Editing a nanobody against the archaeal protein Alba

The surface of Alba that this nanobody covered was a mostly helical patch, with methionine, leucine and isoleucine side chains at its center and polar residues around the rim. Alba is an archaeal DNA/RNA-binding protein. Every structure and binding outcome here was computed, and none was measured.

The target sequence: MVQAAPSEEKGFQERRPERTSPPNHIYVGKKPVMSYAMSALIQLTQSDEIVVKARGMAISRAVDVAEIVSKRLGNNAFTVKDIKIDTELVGAGEEARNVSTIEIVVGKK

The starting nanobody: QVQLQESGGGLVQAGGSLRLSCAASGNTISGDVMGWYRQAPGKEREFVAAISSQGITFYADSVKGRFTISRDNAKNTVYLQMNSLKPEDTAVYYCASLNHGYWGQGTQVTVSS

Computed backbone of the complex, before any changes:
Amino acid sequence: MVQAAPSEEKGFQERRPERTSPPNHIYVGKKPVMSYAMSALIQLTQSDEIVVKARGMAISRAVDVAEIVSKRLGNNAFTVKDIKIDTELVGAGEEARNVSTIEIVVGKK
Amino acid sequence: QVQLQESGGGLVQAGGSLRLSCAASGNTISGDVMGWYRQAPGKEREFVAAISSQGITFYADSVKGRFTISRDNAKNTVYLQMNSLKPEDTAVYYCASLNHGYWGQGTQVTVSS
Repeated sequence: MVQAAPSEEKGFQERRPERTSPPNHIYVGKKPVMSYAMSALIQLTQSDEIVVKARGMAISRAVDVAEIVSKRLGNNAFTVKDIKIDTELVGAGEEARNVSTIEIVVGKK
Repeated sequence: QVQLQESGGGLVQAGGSLRLSCAASGNTISGDVMGWYRQAPGKEREFVAAISSQGITFYADSVKGRFTISRDNAKNTVYLQMNSLKPEDTAVYYCASLNHGYWGQGTQVTVSS
């Protein structure tokens, strides 16, 4: 995983992309949720599915992104296909901690 | 099926302006997120601008402040106003429905020095 500096926002954890992340993976961070939703829609012109990824405090924002794409901007063309939750160890040594993660698959109905 | 037809392309000198139109037929696009993409020779197609069904706009960084996307749902048409044109804006411009993956055939924009 690409090592990321801690978020400067209180309790916020930005999910950083892997070194060779697939283009249809959207890593939710500090930008407005509408920006991520538009990135997802743009990518759906070139991929059958996209994956919205987040960890920690960004999880609620990832859910917002998926819902905006499928319910608001998508005009009933898209739906949530799968949701995976997990736990990830973030940091090193004595500063390592468990952080919740989410992956939401959105694709054409 | 929706058919998208772009118009308004042409040759223009750097610093000039053009307005592209995208007329849709066969069905309404009023509920769609509509966009403009462009492709220069030998390059990958890139996103230019998008507009939601509610009029919210999004732009690539390379065109912010110079290009304006708009829509007229009564005319089933989307526009791209292109100001302060640069030679690197030279490309075929495509209109698209981001929801359904419909594409127009494109219109050539050439910006000369």

Numbering runs sequentially along each chain, without an antibody scheme. At the start, binder Val33 in CDR1 rested against target Met38, Leu41 and Leu73, and Leu98 in CDR3 against target Leu41, Ile42 and Thr45. Phe58 in CDR2 covered the target's Met34 and Met38, while the framework's Tyr37 and Phe47 met Ile42 and its Trp103 met Thr45. Binder Gly31, Asp32 and Asn99 made hydrogen bonds along the target's Leu73 to Asn75 stretch. Each trial edited the working design, meaning the best one so far.

In trial 1, introducing V33K and A50P into the binder sharply decreased its predicted affinity. Val33 had sat among target Met38, Leu41 and Leu73, and Ala50 in CDR2 had grazed Met38. The variant could not be placed reliably. Burying a lysine charge could have been costly, as could a proline in a strand, and the starting design was kept.

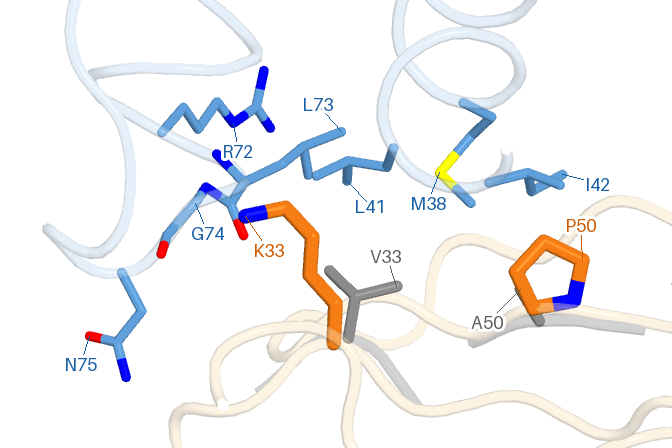
V33K and A50P laid onto the earlier pose near target Met38, Leu41 and Leu73, with old side chains gray, new ones orange and target residues blue. Here and below, any dashes link polar atoms that lie close in one sampled model; the description keeps to bonds found in a majority of the models.

After G31N and N99V in trial 2, the binder showed a predicted gain in affinity. Position 31 in CDR1 lost its backbone hydrogen bond to target Asn75. Position 99 in CDR3 traded hydrogen bonding to the backbone of target Leu73 and Gly74 for a nonpolar contact with Gly74. A compact valine may have suited the flat spot that a glycine leaves, though neither edit was tested alone. Both were carried forward.

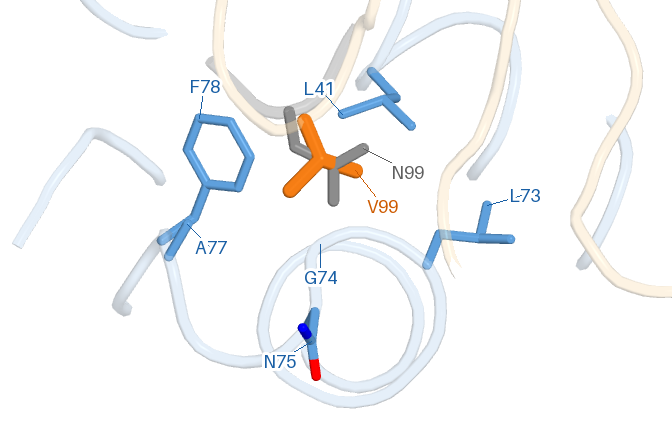
N99V beside target Leu73, Gly74 and Asn75.

The S52T and Q54E form of the binder, in trial 3, was predicted to grip the target more tightly. In CDR2, Ser52 had only brushed target Leu73, whereas threonine, with its extra methyl group, settled against it. Gln54 had had no steady partner, and Glu54 formed a salt bridge with target Arg72. Either could have helped, and both joined the working design.

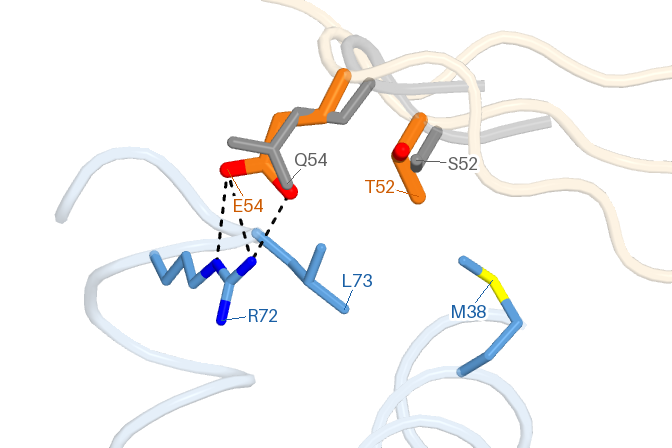
S52T and Q54E with target Met38, Arg72 and Leu73.

In trial 4, V33I and F58G made the binder far inferior to the working design in predicted binding. No dependable pose emerged to replace Val33's contacts with target Met38, Leu41 and Leu73 or Phe58's with Met34 and Met38. Isoleucine may have crowded the first site, and glycine may have loosened the strand after CDR2. The pair was dropped.

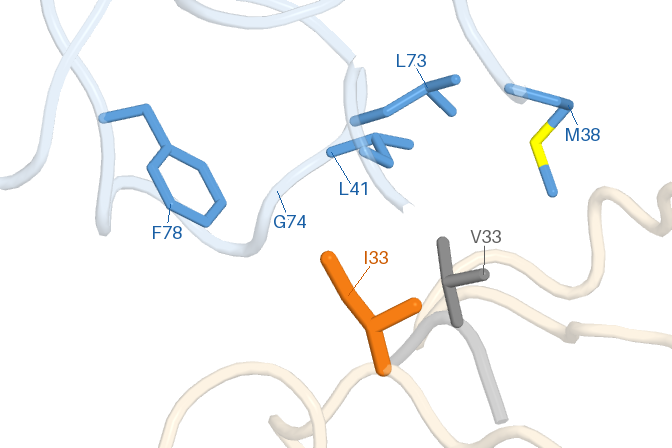
V33I among target Met38, Leu41 and Leu73.

Trial 5 modeled V33N and E54W, which appeared to impair binding severely. Asn33 still touched target Leu41 and hydrogen-bonded to the Leu73 backbone, but no longer reached Met38. Trp54 leaned on Leu73 in place of the Arg72 salt bridge. Binder Tyr37 and Trp103 picked up target Gln46 and Thr45, while Thr52, Phe58 and Leu98 lost Leu73, Met34 and Ile42, respectively. The new contacts seemed a poor exchange for that hydrophobic cover, and neither edit was kept.

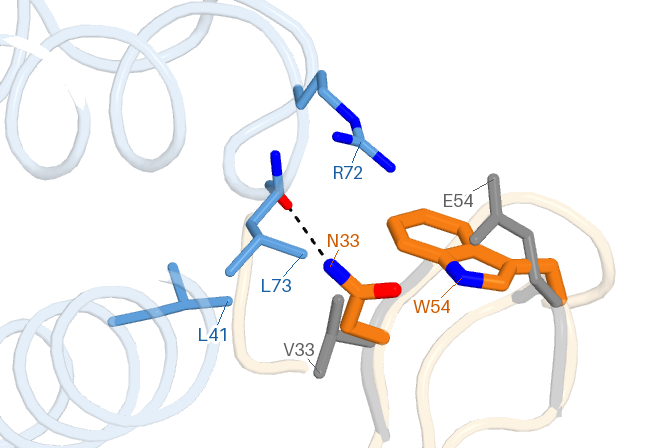
V33N and E54W near target Leu41, Arg72 and Leu73, with the old binder laid onto the new pose.

With T52L and L98V in trial 6, predicted binding was much poorer. Thr52 had lain against target Leu73, and Leu98 had spanned Leu41, Ile42 and Thr45, but the variant found no convincing position. Both new residues were hydrophobic, which suggested a problem of shape: too much length at 52, too little at 98, or both. The working design stood.

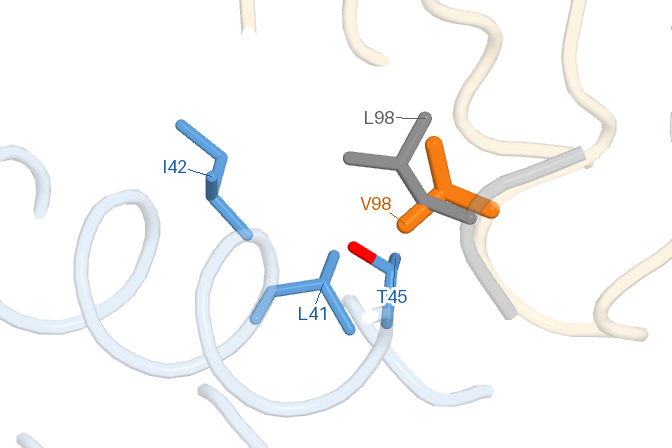
L98V laid onto the earlier pose beside target Leu41, Ile42 and Thr45.

Introducing F58D and L98Q in trial 7 greatly decreased predicted affinity. Phe58 had covered target Met34 and Met38, and Leu98 the patch around Ile42. With a charge and an amide in their places, the binding mode was uncertain. These largely nonpolar surfaces probably offered little to repay stripping water from such groups, so far as the chemistry could explain it. Both edits were discarded.

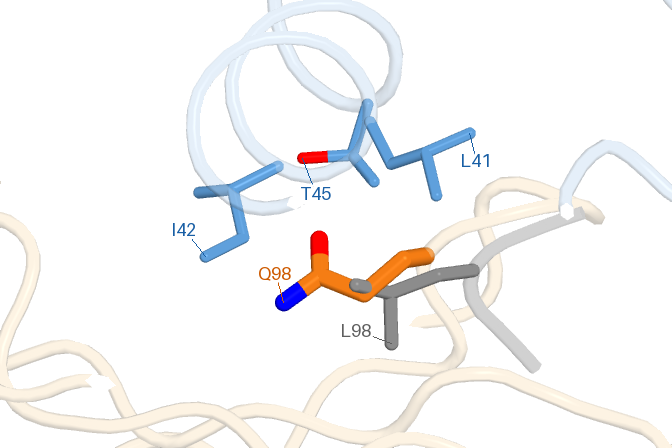
L98Q facing target Leu41, Ile42 and Thr45.

After V33A and A50E in trial 8, the binder showed a loss in predicted affinity and took a different pose. Binder residue 33 left target Met38, Leu41 and Leu73 and merely grazed Asp64. Glu50, where alanine had skimmed Met38, made a salt bridge with target Arg61, and touched and backbone-bonded the target's own Val33. Those contacts apparently did not make up for the original site, and the edits were not retained.

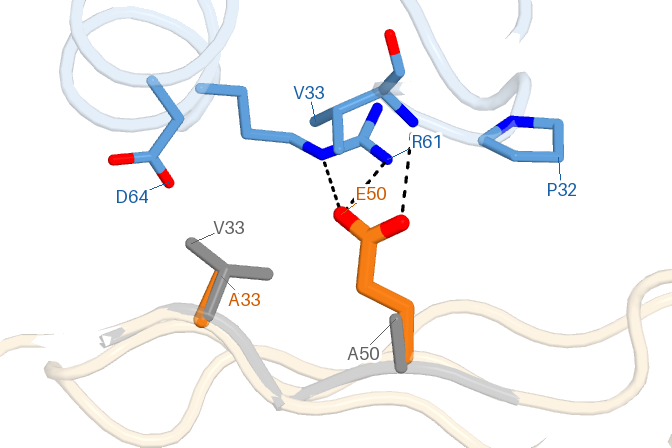
A50E and V33A near target Val33, Arg61 and Asp64, with the old binder laid onto the new pose.

The F58Y and V99L form, in trial 9, was predicted to grip far less tightly. Tyr58 kept phenylalanine's contacts with target Met34 and Met38, and Leu99 reached beyond Gly74 to Leu41 and Leu73. However, the pose shifted, separating binder Val33 from Leu73 and breaking the Glu54 salt bridge with Arg72. The longer leucine may have gained its contacts by displacing the rest of the binder. The working design was unchanged.

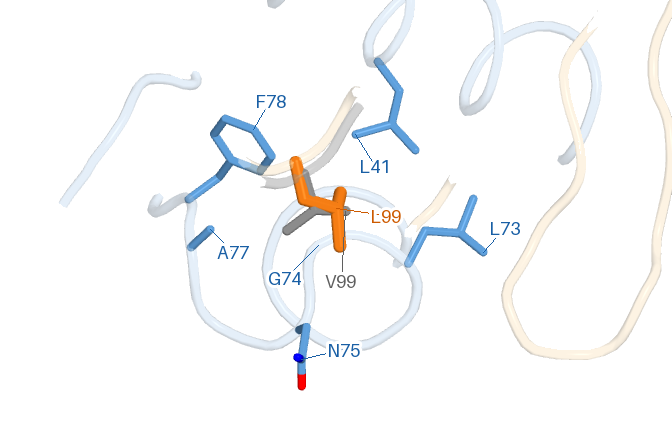
V99L with target Leu41, Leu73 and Gly74.

In trial 10, T52K and L98D left the binder far inferior in modeled binding. It sat in another pose, where Lys52 just brushed target Ile42 and had given up threonine's contact with Leu73. Asp98 made a backbone hydrogen bond to target Ser35, having left Leu41, Ile42 and Thr45. Charges at these nonpolar contact points likely made the original arrangement unfavorable, and both were dropped.

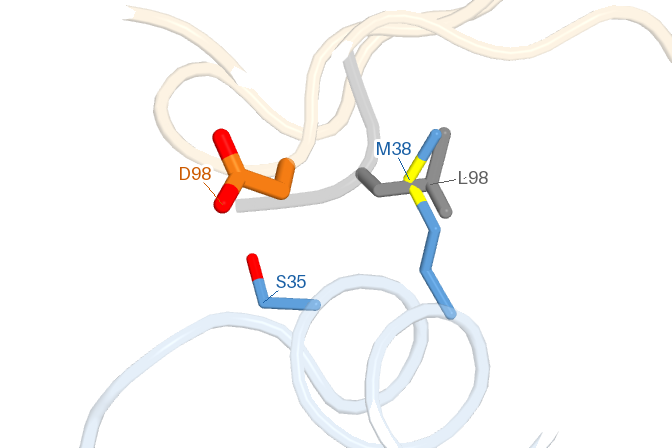
L98D near target Ser35 and Met38, with the old binder laid onto the new pose.

Trial 11 modeled V33I with L98V, and the pair appeared to impair binding. Ile33 kept target Met38 and Leu73 but lost Leu41, while Val98 kept Leu41 and Thr45 but lost Ile42. As the pose shifted, binder His100 touched and hydrogen-bonded to target Asn75, but Thr52 lost Leu73, Glu54 lost Arg72 and Phe58 lost Met34. Moving a single carbon's worth of bulk between these sites seemed enough to disturb the fit, and the pair was set aside.

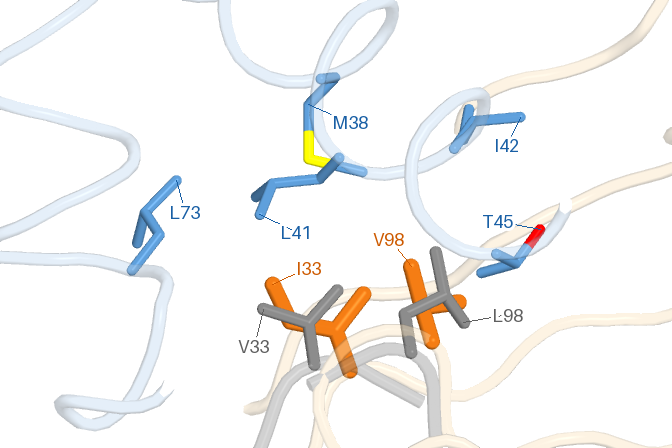
L98V and V33I against target Met38, Leu41, Ile42, Thr45 and Leu73.

When T52F and V99T were made in trial 12, binding was expected to be much poorer. Thr52 had touched target Leu73 and Val99 had touched Gly74, but the variant had no trustworthy pose. A phenyl ring may have been too large at 52, and threonine put a hydroxyl where valine had offered a methyl group. Neither was carried forward.

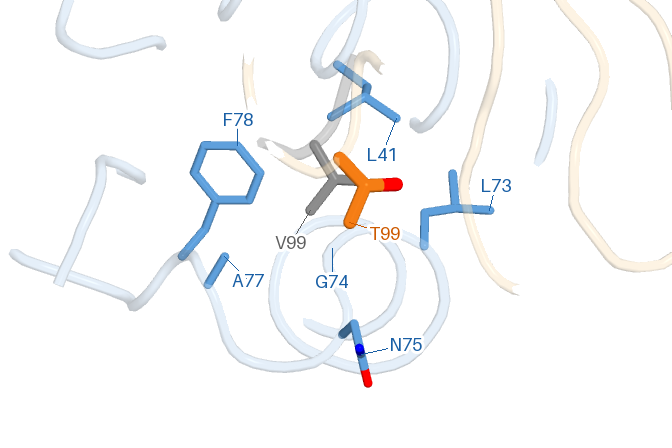
V99T laid onto the earlier pose near target Leu73, Gly74 and Asn75.

Introducing F58S and H100Y in trial 13 increased predicted affinity. Ser58 still touched target Met38 but gave up Met34, which binder Ile56 took over, and Thr52 also reached Met38. In CDR3, Tyr100 hydrogen-bonded to target Asn75, where histidine had had no steady contact, and binder Asn31 gained a backbone bond to the same residue. The ring at 58 was thus dispensable in this pairing, perhaps because its neighbors could cover the methionines. Credit could not be divided, and both edits entered the working design.

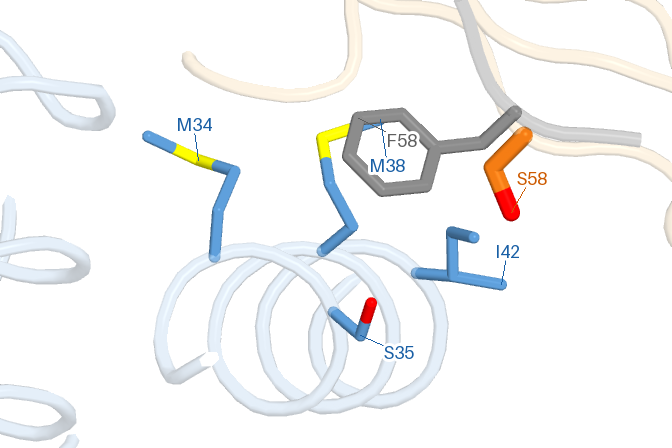
F58S beside target Met34, Ser35, Met38 and Ile42.

After D32N and T52S in trial 14, the binder showed rough parity with the working design in predicted affinity. Residue 32 in CDR1 only grazed target Asn75, with or without its charge. Ser52 made lighter contact with target Met38 and Leu73 than threonine had. Meanwhile binder Ala50 reached Ile42, and Val99 reached Leu41 and Phe78, possibly compensating. The edits were not adopted.

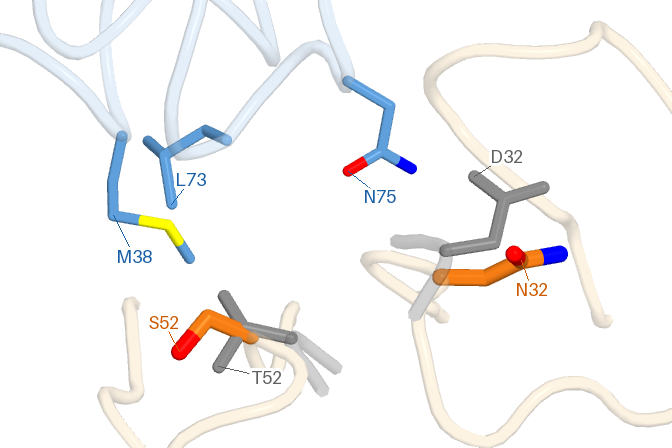
T52S and D32N with target Met38, Leu73 and Asn75.

The T52S and G55R form, in trial 15, was predicted to grip about as tightly. Ser52 held target Met38 but lost Leu73, and position 55 in CDR2 had no steady target contact as either glycine or arginine. Binder Val33 gained Met38 and Ala50 gained Ile42, while the framework's Arg45 lost a backbone hydrogen bond to target Gln46. These small trades seemed to cancel, and the working design stayed.

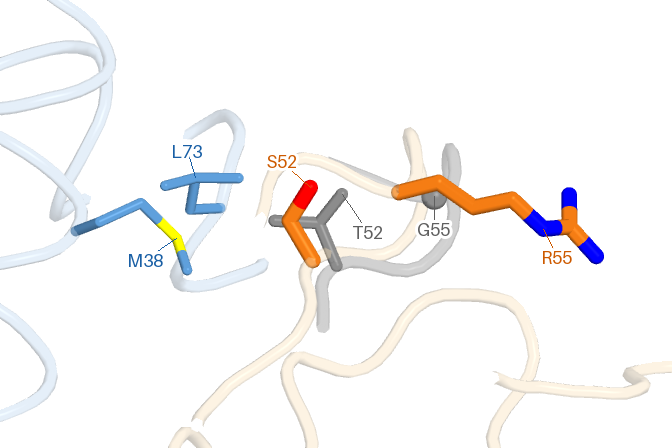
T52S and G55R, with target Met38 and Leu73.

In trial 16, N31D and V99F made the binder far inferior in predicted binding. Asn31 had bonded through its backbone to target Asn75, and Val99 had rested on Gly74. The variant could not be docked with any certainty. Aspartate has the same backbone, so the bulky ring at 99 was a plausible cause, although the new charge could not be excluded. Both were dropped.

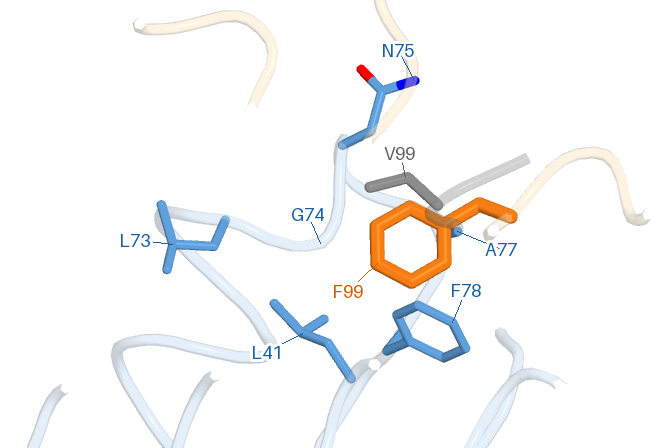
V99F near target Leu41, Gly74, Asn75 and Phe78.

Trial 17 modeled V33Y and V99S, which appeared to impair binding heavily. The two valines had touched target Leu41 and Leu73 from position 33 and Gly74 from position 99, and no reliable pose remained without them. Tyrosine may have overfilled its site, while serine offered less nonpolar surface. Neither edit was kept.

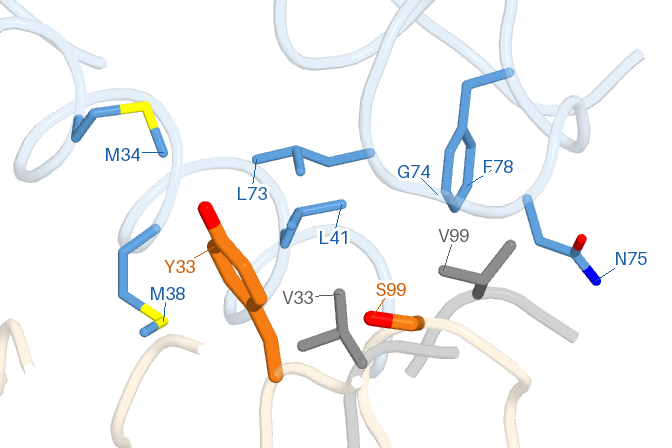
V33Y and V99S with target Met38, Leu41, Leu73 and Gly74.

The best design overall was the one from trial 13, carrying G31N, S52T, Q54E, F58S, N99V and H100Y. Its predicted binding was far better than the start's, with moderate confidence in the modeled interface.

The final sequence: QVQLQESGGGLVQAGGSLRLSCAASGNTISNDVMGWYRQAPGKEREFVAAITSEGITSYADSVKGRFTISRDNAKNTVYLQMNSLKPEDTAVYYCASLVYGYWGQGTQVTVSS

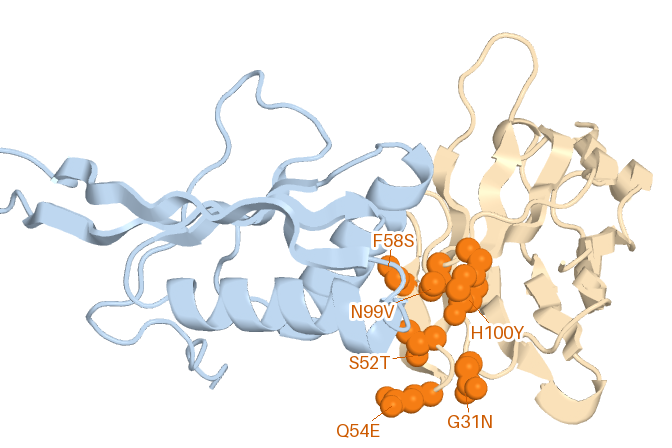
The final complex, with the target pale blue, the binder pale orange and side chains that differ from the start as orange spheres.

Since edits always came in pairs, the preferences at single positions remain inferences. The predictions favored closely fitted aliphatic side chains at the center: binder Val33 against target Leu41 and Leu73, Leu98 across Leu41, Ile42 and Thr45, and Val99 over Gly74. Once these were in place, every variant that replaced one fared worse, even with another hydrophobic residue. In CDR2 they favored a small threonine or serine at 52, near target Met38 and Leu73, with Ile56 covering Met34 and Ser58 touching Met38. The framework contributed Phe47 against target Ile42 and Tyr37 against Thr45.

At the rim, the predictions favored hydrogen bonds, from binder Tyr100 and the Asn31 backbone to target Asn75, from Tyr37 to Thr45, and from Arg45 to Gln46 through the backbone. Glu54 stayed, but its salt bridge with target Arg72 was not among the final contacts. Positions 32 and 55 appeared tolerant of the changes tried. The predictions argued against charges facing the hydrophobic patch, extra bulk at 33, 52 or 99, a shorter or polar residue at 98, and new contacts gained by shifting the binder off its existing ones.